# Substitutions in a minibinder against a cupin barrel protein

A surface that mixes aromatic rings, histidines and exposed backbone poses two chemical problems at once. A binder must cover the nonpolar faces while supplying hydrogen-bond partners to the polar groups it removes from water. Here that surface belongs to a Cupin 2 conserved barrel domain-containing protein from Herpotrichiellaceae.

Target sequence, possibly a single domain: MSPRPTTSRAQDEKTVRDWGFSHVFTWTDGPNAHYPPHAHSGLTTHLIRRGSMTITYPKDPNPTKETFGVGARIDVPAGKVHEVWMGDEGEFHINTGLQNTCHHLSN

Starting minibinder, 93 residues: EIFKRIKEFIKLIAKEGGEDFQLYKGFSPDDEIKIEVEKNGNASLRISTDGLRLYMRYDKEKKKFSEEIERKSDMTEEEAEEKLEKAFKMFMV

Backbone model:
Amino acid sequence: MSPRPTTSRAQDEKTVRDWGFSHVFTWTDGPNAHYPPHAHSGLTTHLIRRGSMTITYPKDPNPTKETFGVGARIDVPAGKVHEVWMGDEGEFHINTGLQNTCHHLSN
Amino acid sequence: EIFKRIKEFIKLIAKEGGEDFQLYKGFSPDDEIKIEVEKNGNASLRISTDGLRLYMRYDKEKKKFSEEIERKSDMTEEEAEEKLEKAFKMFMV
């Protein structure tokens, strides 16, 4: 059973914006949600508000799984294939920062 | 209802007035999401996934939203909702 977030949704969203992400979403996933291998065209970040996230990078030479809990920041580089599992708790929350690519699109 | 109107139609993204042009999209073998915000405040969201295409647009001058959905004839609204939610989550995670 995960503890409740100690910071508000608005505070957490501001934190992610202060890291430099221009588009921020907060949402709740169900227990054991699974995201098969995939990639994004830009940098993404996750701030874990409740529960846990396990991630692996199956295209790395020596892939490992790592599990992150409340307060963790998980960045995934643009183009990097990753696979994600959410924890087995009945309720959890994540903040997701969208890719910030405007610096490279001015061409 | 269509994934809560795709998070109030990119409300976080489509701010009024002279915002910088931004393009965000997720990449996976079967899914594509494209978000655009134009200098004049217009914005659009496009989701393409197997058997389903969604296009949403905000016209800032007219302050009007539009939504177009193209889906396979045998796909139910509930199936479309599930596919759109999955595609969006894949984009976010």
């Amino acid at each position: 059973m995960s503890p409740r977030p100690t910071t508000s949704r608005a505070q957490d969203e501001k934190t992610v914006r202060d890291w430099g992400f221009s588009h921020v979403f907060t949402w709740t996933d169900g227990p054991n949600a699974h995201y098969p291998p995939h990639a994004h065209s830009g940098l993404t970040t996750h701030l874990i508000r409740r529960g846990s996230m396990t991630i692996t990078y199956p295209k790395d030479p020596n892939p490992t799984k790592e599990t992150f809990g409340v307060g963790a920041r998980i960045d995934v580089p643009a183009g990097k294939v990753h696979e994600v599992w959410m924890g087995d708790e009945g309720e959890f929350h994540i903040n997701t920062g969208l890719q910030n690519t405007c610096h490279h699109l001015s061409n | 209802e269509i994934f809560k109107r795709i998070k109030e139609f990119i409300k976080l993204i489509a701010k009024e007035g002279g915002e910088d042009f931004q393009l965000y999209k997720g990449f996976s073998p079967d899914d594509e999401i494209k978000i655009e915000v134009e200098k004049n405040g217009n914005a659009s969201l496009r989701i393409s996934t197997d058997g389903l295409r969604l296009y949403m647009r905000y016209d800032k001058e007219k302050k009007k939203f539009s939504e177009e959905i193209e889906r396979k004839s045998d796909m139910t609204e509930e199936e479309a909702e599930e596919k759109l939610e999955k595609a969006f989550k894949m984009f976010m995670v």

All structures and effects on binding described here come from a prediction model, not from laboratory measurement. Each variant is built on the current lead, the best design so far. At first this is the starting design, which the model cannot place reliably on the target.

1. F3Y+L23P leaves predicted affinity about level. The substitutions add a hydroxyl in the binder's first helix and a proline in its first strand. Neither design has a dependable position on the target, so there are no contacts to compare, and the starting design remains the current lead.

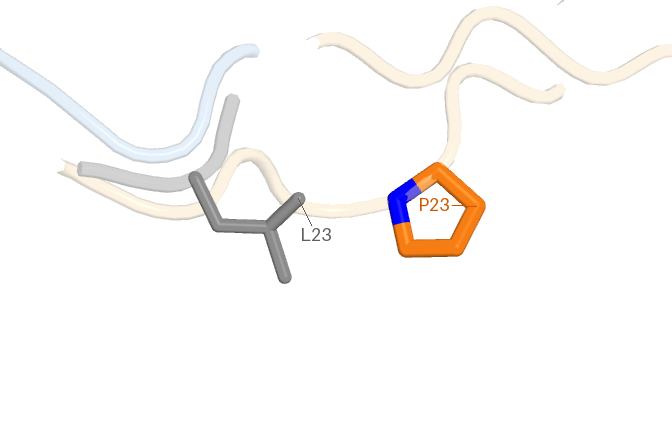
L23P, with the old binder laid onto the new pose, the old side chain gray and the new one orange; target residues, otherwise blue, are too distant to draw. Only one of the repeated predictions is pictured each time, with dashes for its possible hydrogen bonds; the text follows the consensus of the predictions, so the two can differ.

2. Compared with the current lead, the binder carrying E77K shows a large gain in predicted affinity. The substitution reverses a charge on the second helix, yet Lys77 makes no lasting contact with the target. Contacts do not explain the gain, though an effect on overall charge or on the binder's fold is possible. E77K is carried forward.

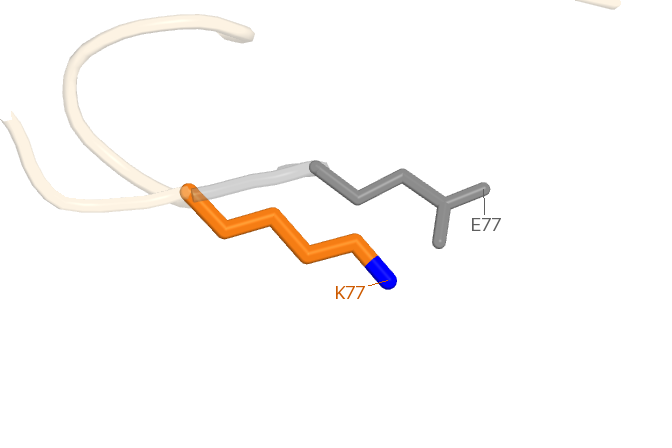
E77K, with no target residue near enough to draw.

3. The model judges R5T+D20E+K25D+K72A beneficial. On the binder's first strand, Lys25 only grazes target His38 and Ala39, whereas Asp25 packs against target His40 and hydrogen-bonds to it and to the Ser41 backbone. A short carboxylate plausibly suits the donors in this loop, although no substitution is tested alone here. Binder position 5 gives up its packing on target Trp27, Glu20 brushes target His104, and position 72 stays out of contact. As the pose shifts, binder Phe27 pairs its backbone with target Ala39, and binder Lys86 reaches target His34 and Tyr35. All four substitutions are kept.

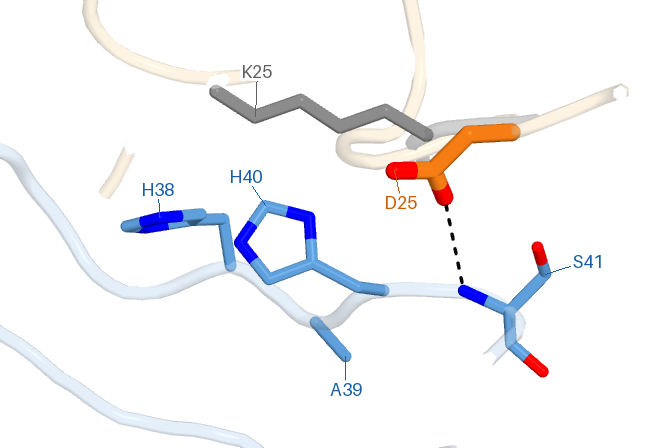
K25D beside target His38, Ala39, His40 and Ser41.

4. With F9L+L12Y, predicted affinity goes down. In the current lead, both of these first-helix positions rest against target Phe25. Leu9 still does, but Tyr12 hydrogen-bonds to target Arg17 instead, and binder Lys86 loses its hold on target His34 and Tyr35. Thinner cover over the Phe25 ring may contribute, and the pair is dropped.

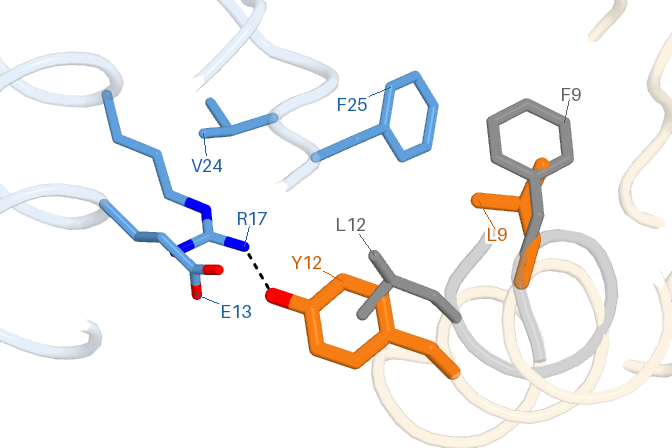
F9L+L12Y with target Glu13, Arg17, Val24 and Phe25.

5. Relative to the current lead, D25F shows a loss of modelled affinity. The new phenylalanine lies against target Ser41 and bonds to it through the backbone, but the aspartate's hydrogen bond and packing with target His40 disappear. Binder Tyr24 also loses its backbone bond to Ser41. This single substitution suggests that the loop prefers a small hydrogen-bond acceptor to a nonpolar ring, and Asp25 stays.

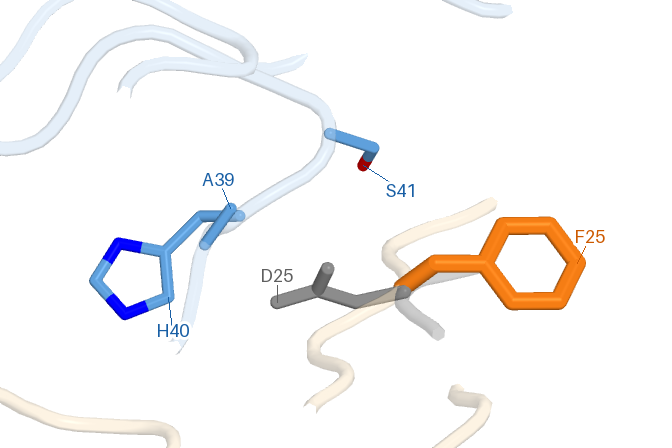
D25F beside target Ala39, His40 and Ser41.

6. The computed verdict on L12V+L23W is neutral. Binder Val12 preserves the packing against target Phe25. Where binder Leu23 has no regular partner, Trp23 lies against target Gly42, Thr44 and Leu98. The added contact brings no net benefit in this pairing, so the current lead stands.

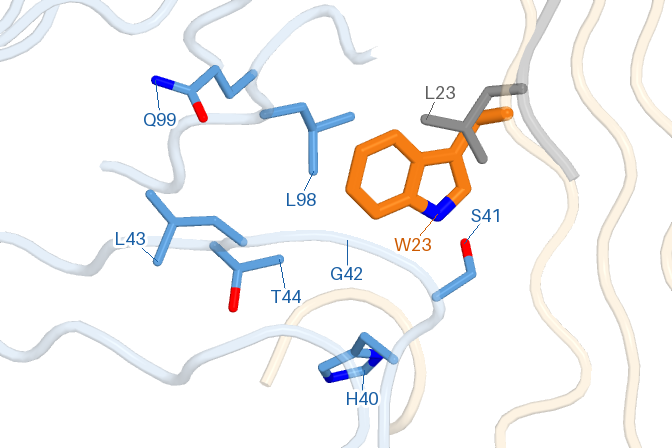
L23W with target His40 through Thr44, Leu98 and Gln99.

7. I13Q+E16V lowers expected affinity. Binder Gln13 gains hydrogen bonds to target His23 and Asn100, while Val16, in the following loop, cannot reproduce the glutamate's bond to His23. The pose moves, and binder Asp25 separates from target His40. The new bonds may not repay those lost, and neither substitution is kept.

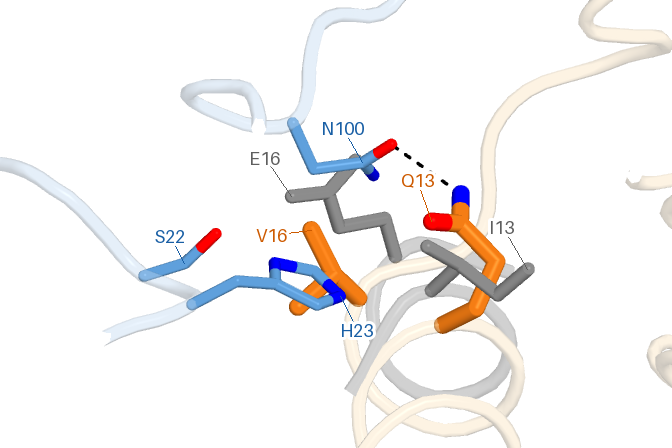
I13Q+E16V near target Ser22, His23 and Asn100, with the old binder laid onto the new pose.

8. Against the current lead, L12F+E20I shows a large loss of predicted affinity. Binder Phe12 sits on target Ser22 and His23 instead of Phe25, and Ile20 merely skims target Leu98. In the shifted pose, the backbone pairing with target Ala39 is lost, as is the packing of binder Lys86 on target Tyr35. A ring at position 12 may fit poorly beside target Phe25, although E20I could share the blame. Both are discarded.

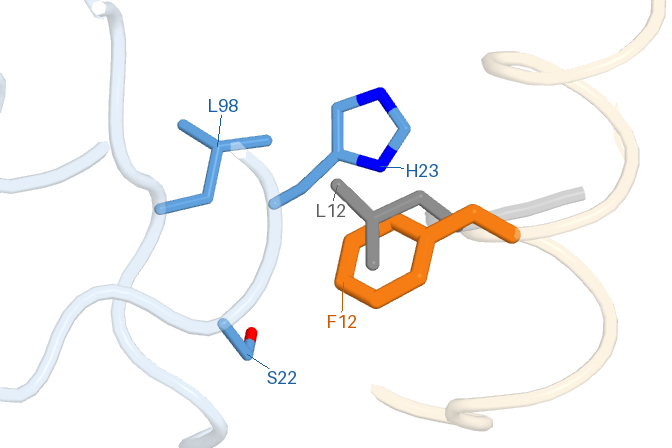
L12F with target Ser22, His23 and Leu98, the old binder laid onto the new pose.

9. The model rates E16P+F21Y+Q22N+F27L detrimental. Pro16 forfeits the hydrogen bond to target His23, and Tyr21 also leaves that histidine, lying against target Asn100 and Thr101. Asn22 remains peripheral, while Leu27 trades the backbone bond with target Ala39 for packing on Pro37. Weaker engagement of His23 and Ala39 is a plausible cause, and the set is rejected.

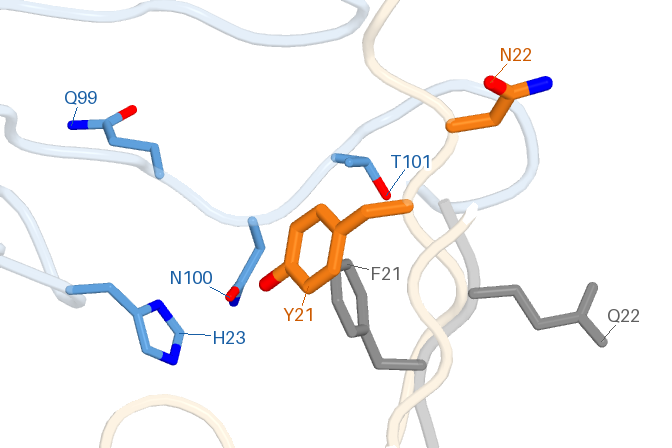
F21Y+Q22N near target His23, Gln99, Asn100 and Thr101, with the old binder laid onto the new pose.

10. For L12M+F27L, computed affinity is roughly flat. Met12 contacts target His23 in place of Phe25, and Leu27 loses the bond to target Ala39. Binder Asp25 releases target His40, but binder Glu8 and Phe88 now cover target Phe25. Gains and losses may cancel, and the current lead is unchanged.

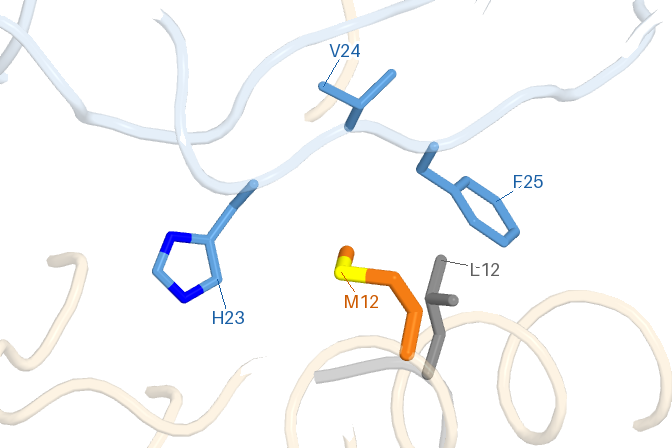
L12M beside target His23, Val24 and Phe25.

11. The binder carrying F9S+I13V+D25P+F27Y falls far below the current lead in predicted affinity. Ser9 still touches target Phe25 and adds a bond to His23, which Val13 only grazes. The pose shifts, and neither Pro25 nor Tyr27 holds the target loop from Ala39 to Ser41. Proline lacks both a carboxylate and a backbone NH, so it probably serves this strand badly. None of the four is retained.

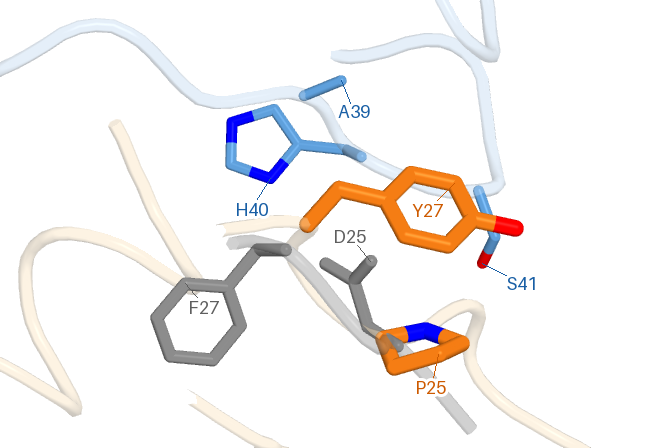
D25P+F27Y with target Ala39, His40 and Ser41.

12. The prediction for F21H+M90V is unfavorable. Binder Phe21 lies against target His23 and Asn100, whereas the more polar His21 finds no stable partner. On the second helix, Val90 retains contact with target Pro36 and His38 but not Tyr35, probably because it is shorter than methionine. Either loss could matter, and the pair is set aside.

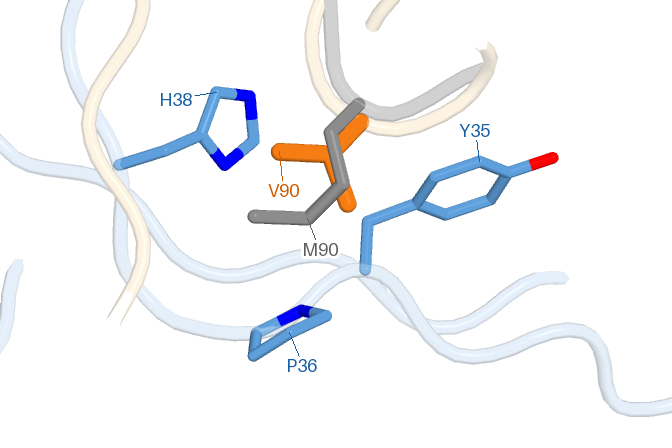
M90V beside target Tyr35, Pro36 and His38.

13. With Q22S+K86H, predicted affinity goes up. Local contacts hardly change: binder Ser22 skims target His103 as the glutamine does, and His86 preserves the lysine's bond to the target His34 backbone and its packing on Tyr35. Elsewhere, binder Leu12 gains target Val24, and binder Lys15 engages target His23 and the target Ser22 backbone. The benefit may therefore be indirect, and both substitutions are carried forward.

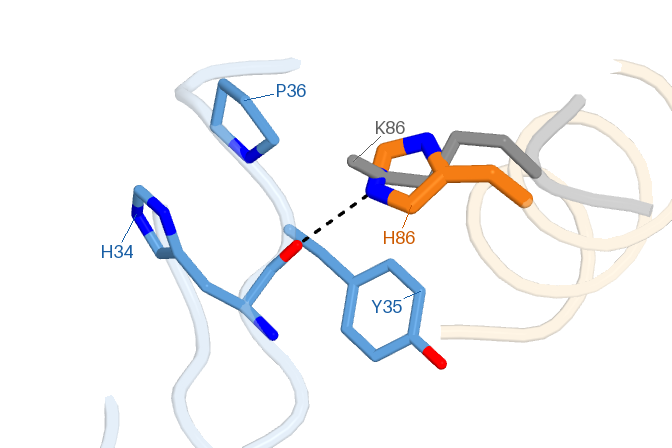
K86H beside target His34, Tyr35 and Pro36.

14. Compared with the current lead, L12M+I47L shows a gain in modelled affinity. Met12 keeps the leucine's contacts with target Val24 and Phe25 and adds His23, as a longer, flexible chain might. Leu47, on the third strand, makes no persistent target contact but could act through the fold. Since L12M is also part of the neutral variant 10, methionine cannot take sole credit. Both are kept.

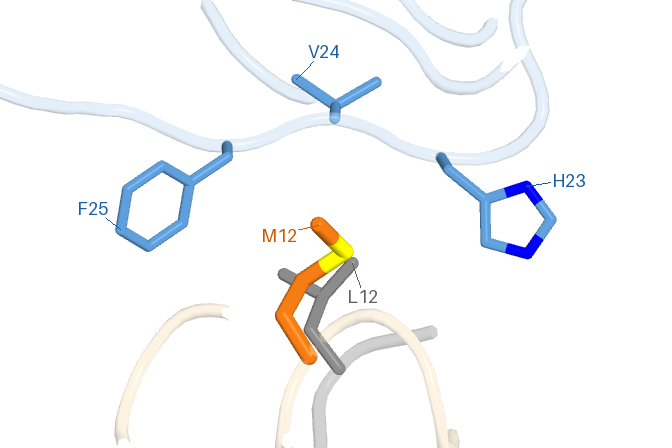
L12M with target His23, Val24 and Phe25.

15. The model finds H86W+F88L strongly detrimental. Trp86 rests on target Pro36, giving up the His34 backbone bond and the Tyr35 packing, while Leu88 loses a faint contact with target Phe25. Binder Met12 also slips off target His23 and Val24. The indole may be too bulky for a site that accepts lysine or histidine, and the pair is dropped.

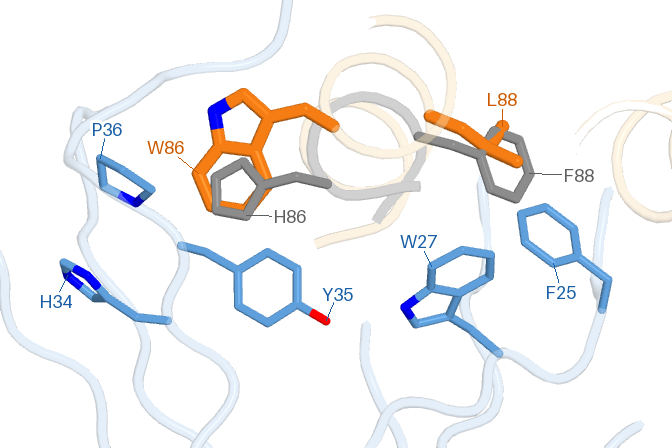
H86W+F88L with target Phe25, Trp27, His34, Tyr35 and Pro36.

16. F21T+M90W brings predicted affinity down. Trp90 keeps the methionine's contacts and adds hydrogen bonds to target His38 and the Pro36 backbone. However, Thr21 loses the packing on target His23 and Asn100, binder Lys15 disengages from target Ser22 and His23, and binder Asp25 loses its bond to target His40. These losses seem to outweigh the additions, and the current lead stands.

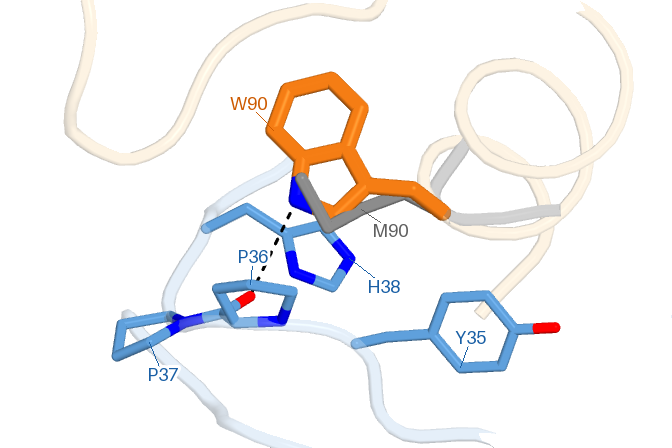
M90W beside target Tyr35, Pro36, Pro37 and His38.

The best design is variant 14, which carries R5T+L12M+D20E+Q22S+K25D+I47L+K72A+E77K+K86H. It is predicted to bind far better than the start, and its interface is modelled with confidence.

Final sequence: EIFKTIKEFIKMIAKEGGEEFSLYDGFSPDDEIKIEVEKNGNASLRLSTDGLRLYMRYDKEKKKFSEEIERASDMTKEEAEEKLEHAFKMFMV

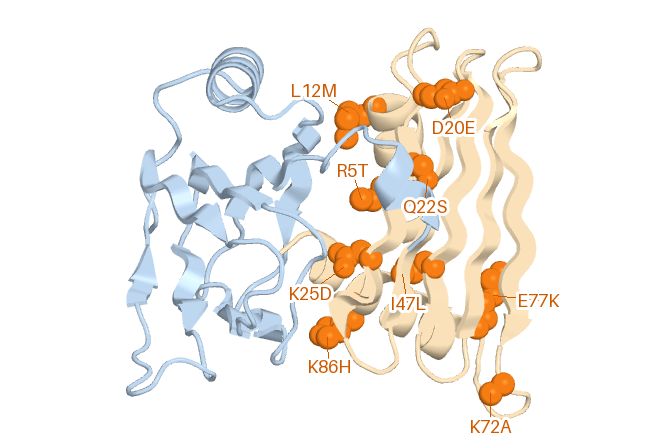
The final complex, with the target pale blue, the binder pale orange and side chains that differ from the start as orange spheres.

The predictions favor a binder that holds three patches. Over target His23 to Phe25, they favor nonpolar cover from binder Phe9, Met12, Ile13 and Phe21. At the target loop from Ala39 to Ser41, they favor a short acceptor, binder Asp25, flanked by backbone bonds from Tyr24 and Phe27. Around target Trp27 and Tyr35, they favor binder His86, which both packs and hydrogen-bonds, together with nonpolar Met90, Met92 and Val93, while binder Lys89 forms a salt bridge with target Asp29. Lys77 is also worth keeping despite its lack of steady contact.

The predictions disfavor phenylalanine at binder position 25. On the weaker evidence of combined substitutions, they also disfavor proline there, aromatic rings at 12, tryptophan at 86 and replacement of Phe21.